# Designing a minibinder against an archaeal ArsR family regulator

The target is an ArsR family transcriptional regulator from a Thermoplasmatota archaeon.

Target sequence: MSRVKVIKDVTELVPILRAVSTNVKKEVYTDLAEGWQTEDDIEEKYGDEGKKTLKIFDKMDLVETRWQHTGRETQKAYHTYYSDVHIDASVPIKEISDVLFAAMMDEDEFEELEEQILESVKEGDTFANDISKKIGYSGITLEGLVKRSIKLKYKGHRIEEIKEGR

Starting minibinder sequence: SRERIFELLRELKNSDNPIPALKKLIEEFKKLAEEEEDEEEKSMIEEVVKVLKQFYKQQIEKSQ

Co-folded model of the target and the binder:
Amino acid sequence: MSRVKVIKDVTELVPILRAVSTNVKKEVYTDLAEGWQTEDDIEEKYGDEGKKTLKIFDKMDLVETRWQHTGRETQKAYHTYYSDVHIDASVPIKEISDVLFAAMMDEDEFEELEEQILESVKEGDTFANDISKKIGYSGITLEGLVKRSIKLKYKGHRIEEIKEGR
Amino acid sequence: SRERIFELLRELKNSDNPIPALKKLIEEFKKLAEEEEDEEEKSMIEEVVKVLKQFYKQQIEKSQ
Repeated sequence: MSRVKVIKDVTELVPILRAVSTNVKKEVYTDLAEGWQTEDDIEEKYGDEGKKTLKIFDKMDLVETRWQHTGRETQKAYHTYYSDVHIDASVPIKEISDVLFAAMMDEDEFEELEEQILESVKEGDTFANDISKKIGYSGITLEGLVKRSIKLKYKGHRIEEIKEGR
Repeated sequence: SRERIFELLRELKNSDNPIPALKKLIEEFKKLAEEEEDEEEKSMIEEVVKVLKQFYKQQIEKSQ
């Protein structure tokens, strides 16, 4: 049976909307809905874009994960149960507009802003309010951009770089 | 071009009344989806329309 994901934090819409933006993302999502897939399974079929998609889907709780033993190694495996999304009635229109700015931003502009945010964080200027003022977007739009990113995350009121686990 | 989408979003962000503005936004995004030649962008815009329709229905129900 399919489940419905209830959205209470409107910025969660950003990666959901982006999930249909490329053929790779649609195909990954379809594969994950039909059965458990490892990171290697997805990378073999879709390359680096597939791996990035898994990270985004996992970061947004669109998938479940488990550890799966595959011969000589153990890998993270992914699966999705969700077929639909429900938006909580309390979400105001201004927040939807700000979220859509982040979701609809083209890939080149997004990557440029992502790099600007990452550089600010690496220089020690990590407070979200300061970063939003620097880039000229609202706090909600900034949060949406960070949720769209596989390189950045929030920790409290600050933005941090996501380091690969080594 | 993404400029038309962003201009529409800015217009709606400044709206005083969300229900008529949401209806207009849905119609404008449907029109933009029909005009969009990039299949990936078209798919994104169509999904935005679905989300906006859900939000519009909820706002109508809250106003009753």

Every structure and outcome described here is a computed prediction that has not been checked by experiment.

## 1. Glutamine 58 to threonine

Gln58, in the binder's third helix, hydrogen bonds to the backbone of target Ile87 and rests against target Ala89. Here is the prediction for glutamine 58 to threonine: binding is essentially flat.

The shorter threonine loses the hydrogen bond and only grazes Ala89, so these contacts appear to contribute little. The starting design remains the best design so far.

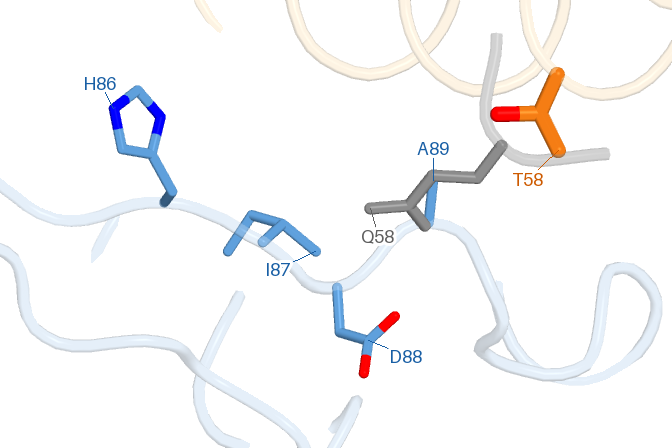
Glutamine 58 to threonine near target Ile87 and Ala89, with the old side chain in gray, the new one in orange and target residues in blue. Only one of the repeated predictions is pictured each time, with dashes for its possible hydrogen bonds; the discussion ignores those that don't recur across predictions.

## 2. Methionine 44 to serine

Met44, also in the binder's third helix, lies against target Arg18 and Met104. The methionine 44 to serine variant is predicted to bind the target much worse.

The design no longer settles into a reliable position, so its contacts cannot be read. Serine is small and polar, and probably leaves bare a surface that needs a large hydrophobic cover. Met44 stays.

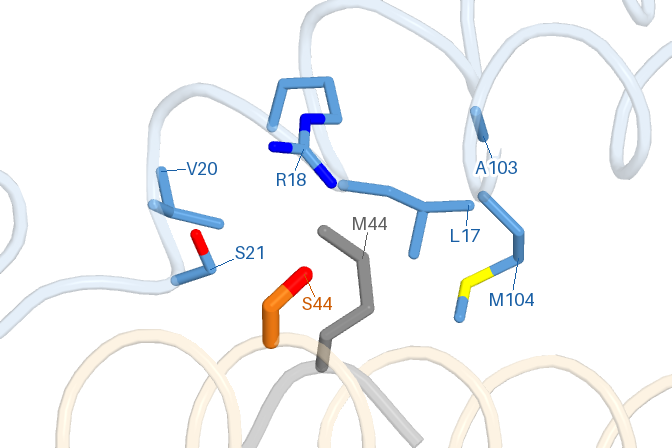
Methionine 44 to serine, with target Leu17, Arg18 and Met104.

## 3. Valine 48 to histidine

One helical turn along, binder Val48 touches target Leu17 and Leu100. Judged against the best design so far, valine 48 to histidine confers diminished predicted binding.

Again the binder's placement is uncertain. A likely reason is that histidine's polar ring finds no hydrogen bonding partner between two leucines. The substitution is dropped.

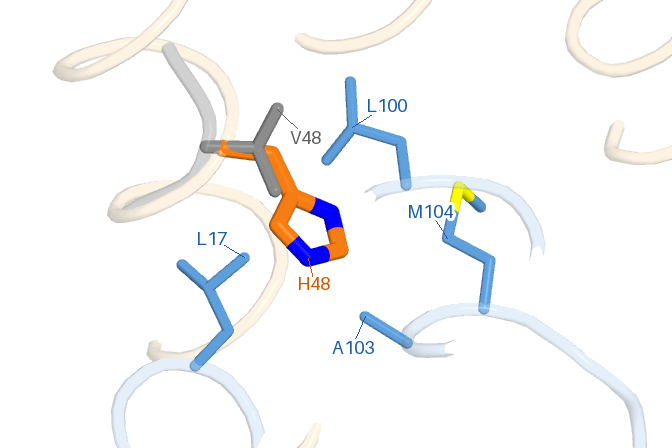
Valine 48 to histidine, with target Leu17, Leu100 and Met104.

## 4. Leucine 22 to glutamine

Leu22, in the binder's second helix, contacts target Ile93. In the leucine 22 to glutamine variant, predicted recognition of the target is intact.

Glutamine still touches Ile93, and binder Leu12 picks up a contact with target Ser97. The carbon portion of glutamine seems an adequate stand-in for leucine here. With no clear gain, the starting design stands.

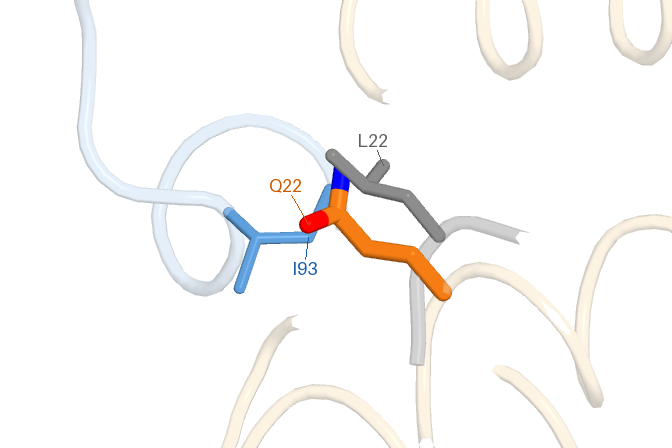
Leucine 22 to glutamine, beside target Ile93.

## 5. Valine 48 to isoleucine

Binder Val48 sits against the target's Leu17 and Leu100. Here is the computed call for valine 48 to isoleucine: binding is sharply up.

Isoleucine keeps both leucine contacts and also reaches target Met104. Elsewhere, binder Phe29 meets target Leu100, while binder Met44 gives up its contact with Met104. One extra carbon probably fills this hydrophobic patch more completely, without the polarity that histidine brings. The Ile48 variant becomes the best design so far.

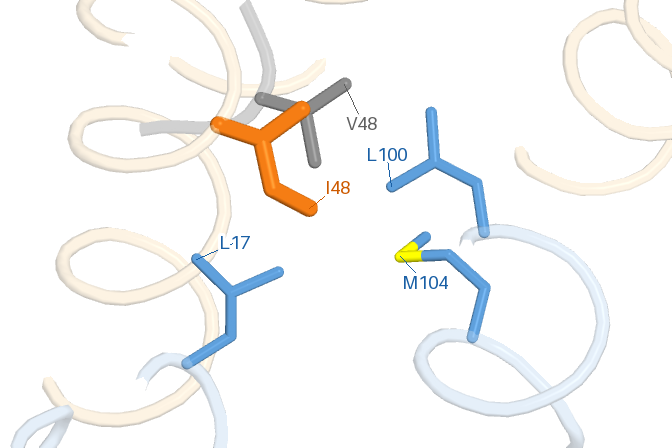
Valine 48 to isoleucine, with target Leu17, Leu100 and Met104.

## 6. Leucine 12 to glutamate

In the Ile48 design, Leu12 of the binder's first helix leans on target Ile93 and Ser97. The leucine 12 to glutamate variant is expected to bind the target worse.

Glutamate only brushes Ile93, and binder Leu9 loses a backbone hydrogen bond to Ser97. A charged group prefers to stay in water, which probably makes it a poor replacement for leucine against this surface. Leu12 is retained.

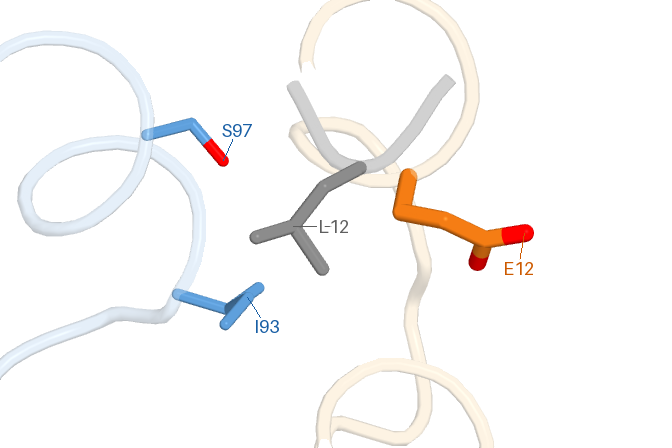
Leucine 12 to glutamate, with target Ile93 and Ser97.

## 7. Leucine 9 to isoleucine

Leu9, in the binder's first helix, nestles against target Leu100 and Phe101, and its backbone hydrogen bonds to target Ser97. Judged against the best design so far, leucine 9 to isoleucine greatly diminishes predicted binding.

Isoleucine preserves all these contacts, and although binder Gln59 parts from target Ile93, the contacts do not explain so large a drop. Isoleucine branches closer to the backbone than leucine, which may strain the helix or the fit. The design keeps Leu9.

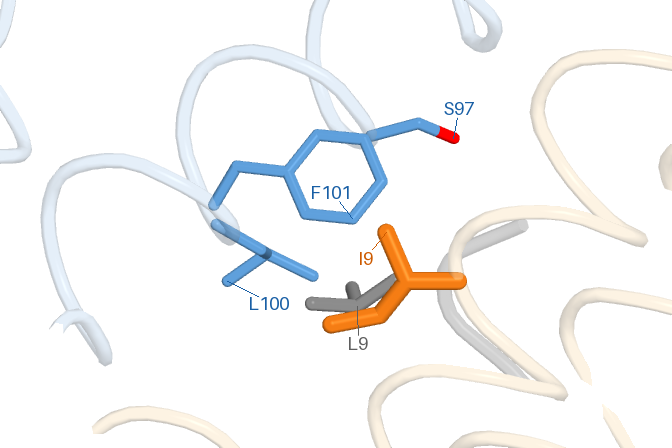
Leucine 9 to isoleucine, with target Ser97, Leu100 and Phe101.

## 8. Serine 43 to asparagine

Ser43, in the binder's third helix, hydrogen bonds to target Lys26. In the serine 43 to asparagine variant, modelled recognition of the target is about the same.

Asparagine loses that bond and only skims target Val20 through Asn23, along with Lys26. Meanwhile binder Glu39 gains a hydrogen bond to Asn23, so one polar contact may be making up for another. The substitution is not carried forward.

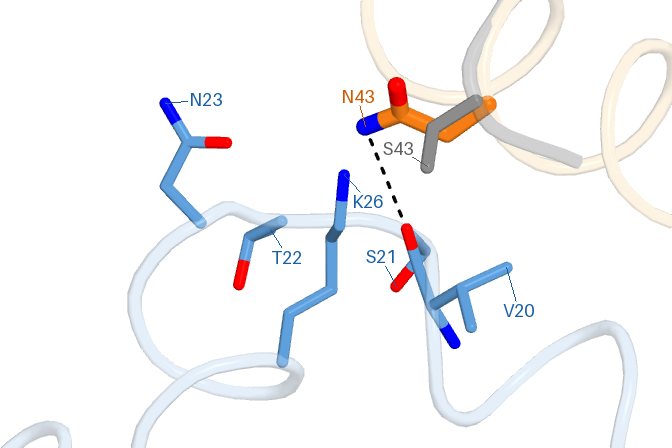
Serine 43 to asparagine, with target Val20, Asn23 and Lys26.

## 9. Glutamate 40 to tyrosine

Glu40, early in the binder's third helix, touches Thr22 in a target loop. Here is the prediction for glutamate 40 to tyrosine: binding is far down.

Tyrosine lies against target Asn23 and Lys26 instead. Farther along the helix, binder Lys50 loses a salt bridge with target Asp84, and binder Leu52 loses touch with target Leu100. The bulky ring may suit this polar region poorly and shift the helix. Glu40 stays.

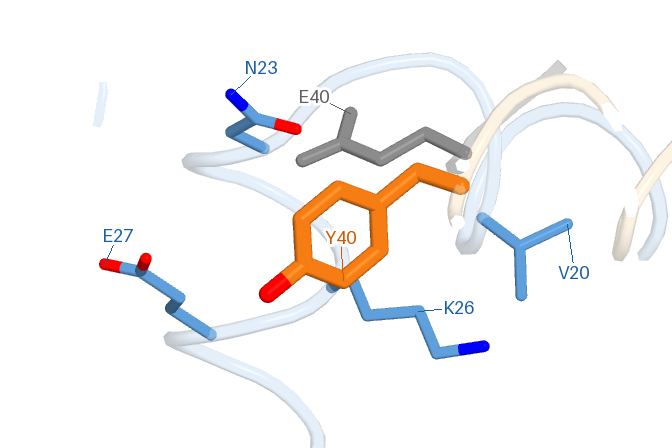
Glutamate 40 to tyrosine near target Asn23 and Lys26, with the previous binder superimposed on the new pose.

## 10. Valine 51 to threonine

Val51, in the binder's third helix, contacts target Leu13 and the strand residue Ile87. The valine 51 to threonine variant is predicted to bind the target far worse.

Threonine keeps the contact with Leu13 but loses Ile87. Because it has nearly the shape of valine, with a hydroxyl in place of a methyl, the likely cost is a polar group stranded among hydrophobic neighbors. The Ile48 design remains the best design so far.

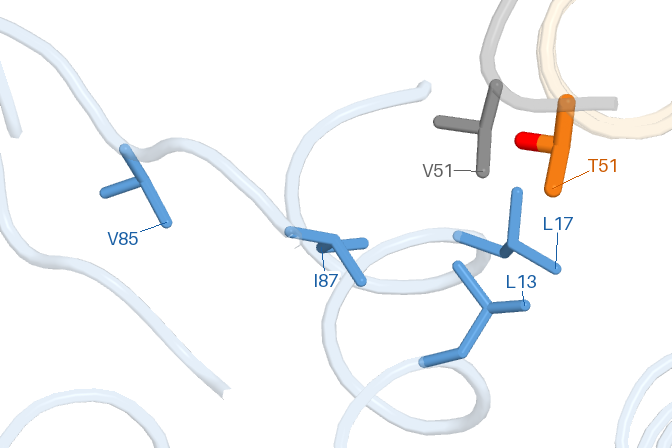
Valine 51 to threonine, with target Leu13 and Ile87.

## 11. Arginine 10 to phenylalanine

Arg10, in the binder's first helix, lies against target Phe101. Judged against the best design so far, arginine 10 to phenylalanine confers greatly diminished computed binding.

The new ring makes no lasting contact with the target, and neighboring binder Leu9 also loses Phe101. Arginine's long, flexible side chain can probably drape over that aromatic ring in a way a rigid phenylalanine cannot. The substitution is set aside.

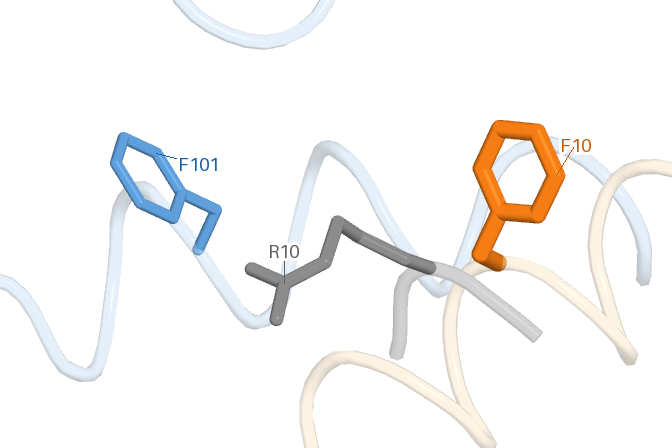
Arginine 10 to phenylalanine, beside target Phe101.

## 12. Methionine 44 to phenylalanine

In the Ile48 design, binder Met44 touches target Leu17 and Arg18. In the methionine 44 to phenylalanine variant, predicted recognition of the target is better.

The ring keeps Leu17 and exchanges Arg18 for target Val20, Ser21 and Met104. In addition, binder Ile5 meets Met104, and the backbone of binder Ser15 hydrogen bonds to target Lys94. Taken with the serine result, this suggests that the position rewards broad hydrophobic coverage. The design carrying Phe44 and Ile48 becomes the best design so far.

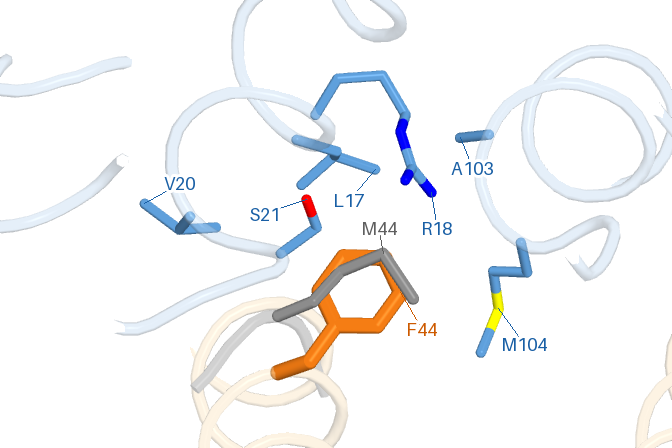
Methionine 44 to phenylalanine, with target Leu17, Arg18, Val20, Ser21 and Met104.

## 13. Leucine 12 to isoleucine

Binder Leu12 now contacts target Ile93, Ile96 and Ser97. Here is the modelled call for leucine 12 to isoleucine: binding is steeply down.

Isoleucine holds on to Ile93 and Ser97 but misses Ile96, and binder Glu40 loses its contacts with target Asn23. Since both glutamate and isoleucine fall short here, the site seems to need leucine's shape as well as its hydrophobicity. Leu12 stays.

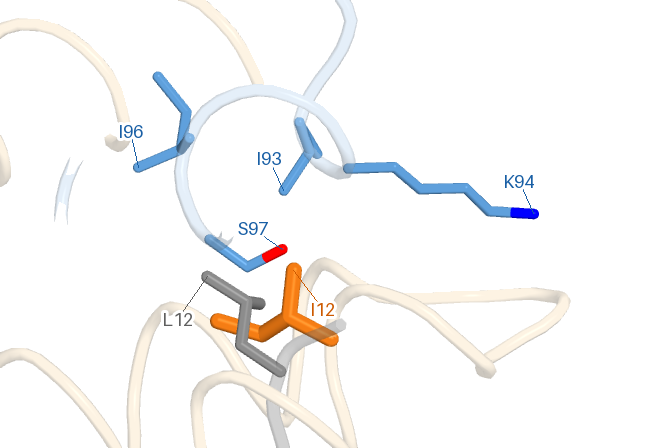
Leucine 12 to isoleucine, with target Ile93, Ile96 and Ser97.

## 14. Glutamate 40 to tyrosine, alongside Phe44

With Phe44 in place, binder Glu40 touches target Thr22 and Asn23 and hydrogen bonds to the Asn23 backbone. This glutamate 40 to tyrosine variant is expected to bind the target worse.

Tyrosine touches both residues but forms no such bond, and binder Phe44 slips off target Val20. The lost bond cannot be the whole story, since tyrosine also lowers predicted binding in design 9, where that bond is absent to begin with. A ring that fits poorly in this polar region would account for both results. Glu40 is kept.

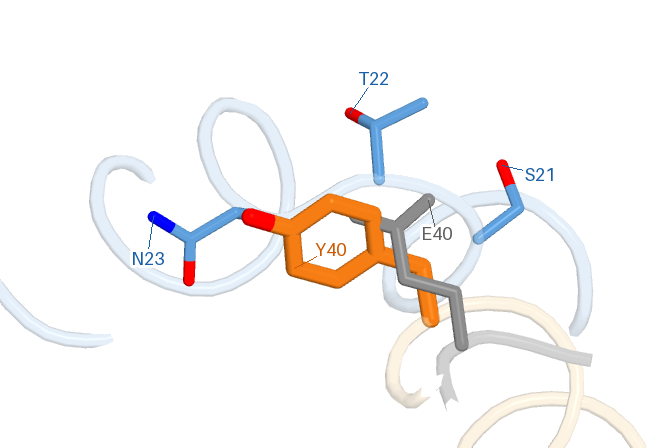
Glutamate 40 to tyrosine, with target Ser21, Thr22 and Asn23.

## 15. Arginine 2 to methionine

Arg2, at the start of the binder's first helix, hydrogen bonds to the backbone of target Met104. Judged against the best design so far, arginine 2 to methionine strongly diminishes predicted binding.

Methionine touches Met104, but its side chain cannot donate a hydrogen bond. Binder Ile5 loses Met104, and binder Leu12 loses target Ile93 and Ser97, although binder Gln54 and Gln58 gain bonds to the target's strand. The arginine may hold the first helix in position. It stays in the design.

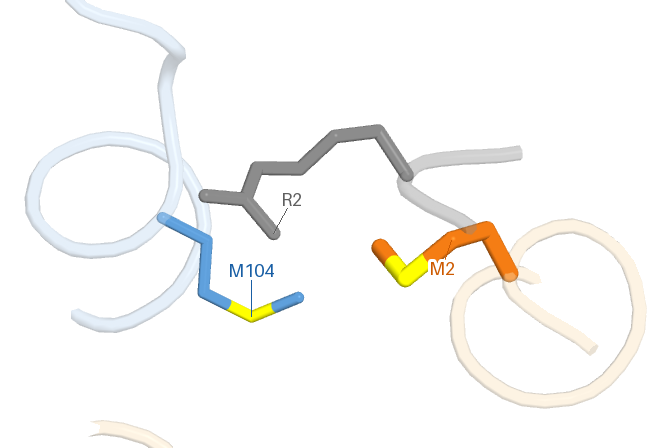
Arginine 2 to methionine beside target Met104, with the previous binder superimposed on the new pose.

## 16. Arginine 2 to tryptophan

Binder Arg2 again starts out hydrogen bonded to the backbone of target Met104. In the arginine 2 to tryptophan variant, computed recognition of the target is much poorer.

Tryptophan rests against Met104 without making the bond, and binder Ile5 and Leu12 lose the same contacts as they do with methionine. This shared pattern suggests that hydrophobic contact cannot replace arginine's polar anchor. The best design so far is unchanged.

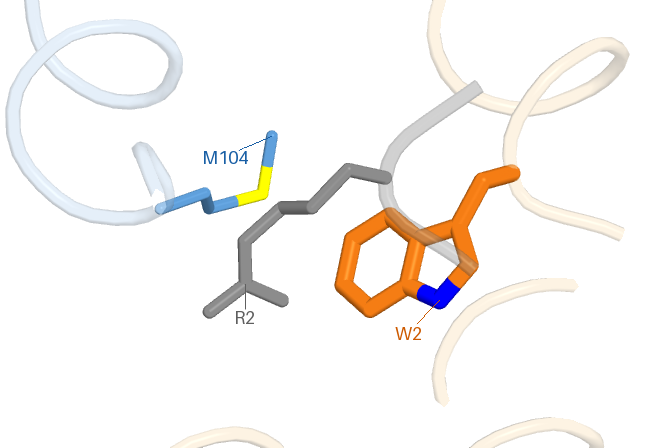
Arginine 2 to tryptophan beside target Met104, with the previous binder superimposed on the new pose.

## 17. Lysine 13 to glutamate

Lys13, in the binder's first helix, forms a salt bridge with target Asp98. Here is the prediction for lysine 13 to glutamate: binding is down.

The substitution puts a negative charge close to Asp98, probably turning attraction into repulsion. The backbone bond from binder Ser15 to target Lys94 also disappears. Lys13 is retained.

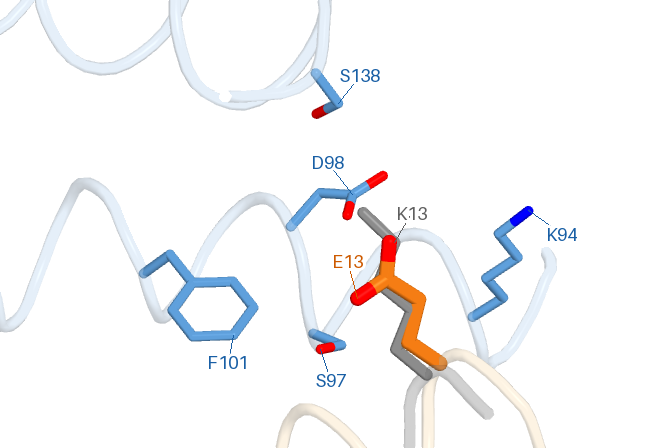
Lysine 13 to glutamate, with target Lys94, Asp98 and Phe101.

## The final design

The best design overall is design 12, which combines valine 48 to isoleucine with methionine 44 to phenylalanine. It is predicted to bind far better than the starting design, and its interface is modelled with confidence.

Final minibinder sequence: SRERIFELLRELKNSDNPIPALKKLIEEFKKLAEEEEDEEEKSFIEEIVKVLKQFYKQQIEKSQ

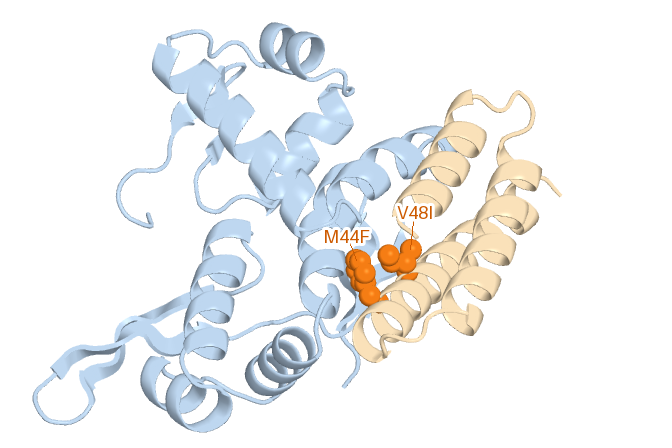
The final complex, with the target in pale blue, the binder in pale orange and the substituted side chains, Phe44 and Ile48, as orange spheres.

## What this target wants from a binder

The predictions favor well-fitted hydrophobic side chains along the binder's third helix. Phe44 covers target Leu17, Val20, Ser21 and Met104, Ile48 fills the space by target Leu17, Leu100 and Met104, and Val51 meets target Ile87. Binder Phe55 extends this surface to target Val91, Ile93 and Ile96, though no substitution tests it.

On the first helix, they favor leucine at binder positions 9 and 12, facing the target helix that runs through Ile93 and Phe101. Around this core, they favor binder Arg2 bonded to the target Met104 backbone, Arg10 against target Phe101, Lys13 paired with target Asp98, and Glu40 beside target Thr22 and Asn23. Binder positions 22, 43 and 58 each tolerate the one polar substitution tried.

The predictions disfavor polar side chains at binder positions 12, 44, 48 and 51, isoleucine at 9 or 12, and a negative charge at 13. They also disfavor replacing the charged residues at 2, 10 and 40 with bulky hydrophobic or aromatic ones. Added bulk is predicted to help at 44 and 48, where the target offers a hydrophobic surface to receive it.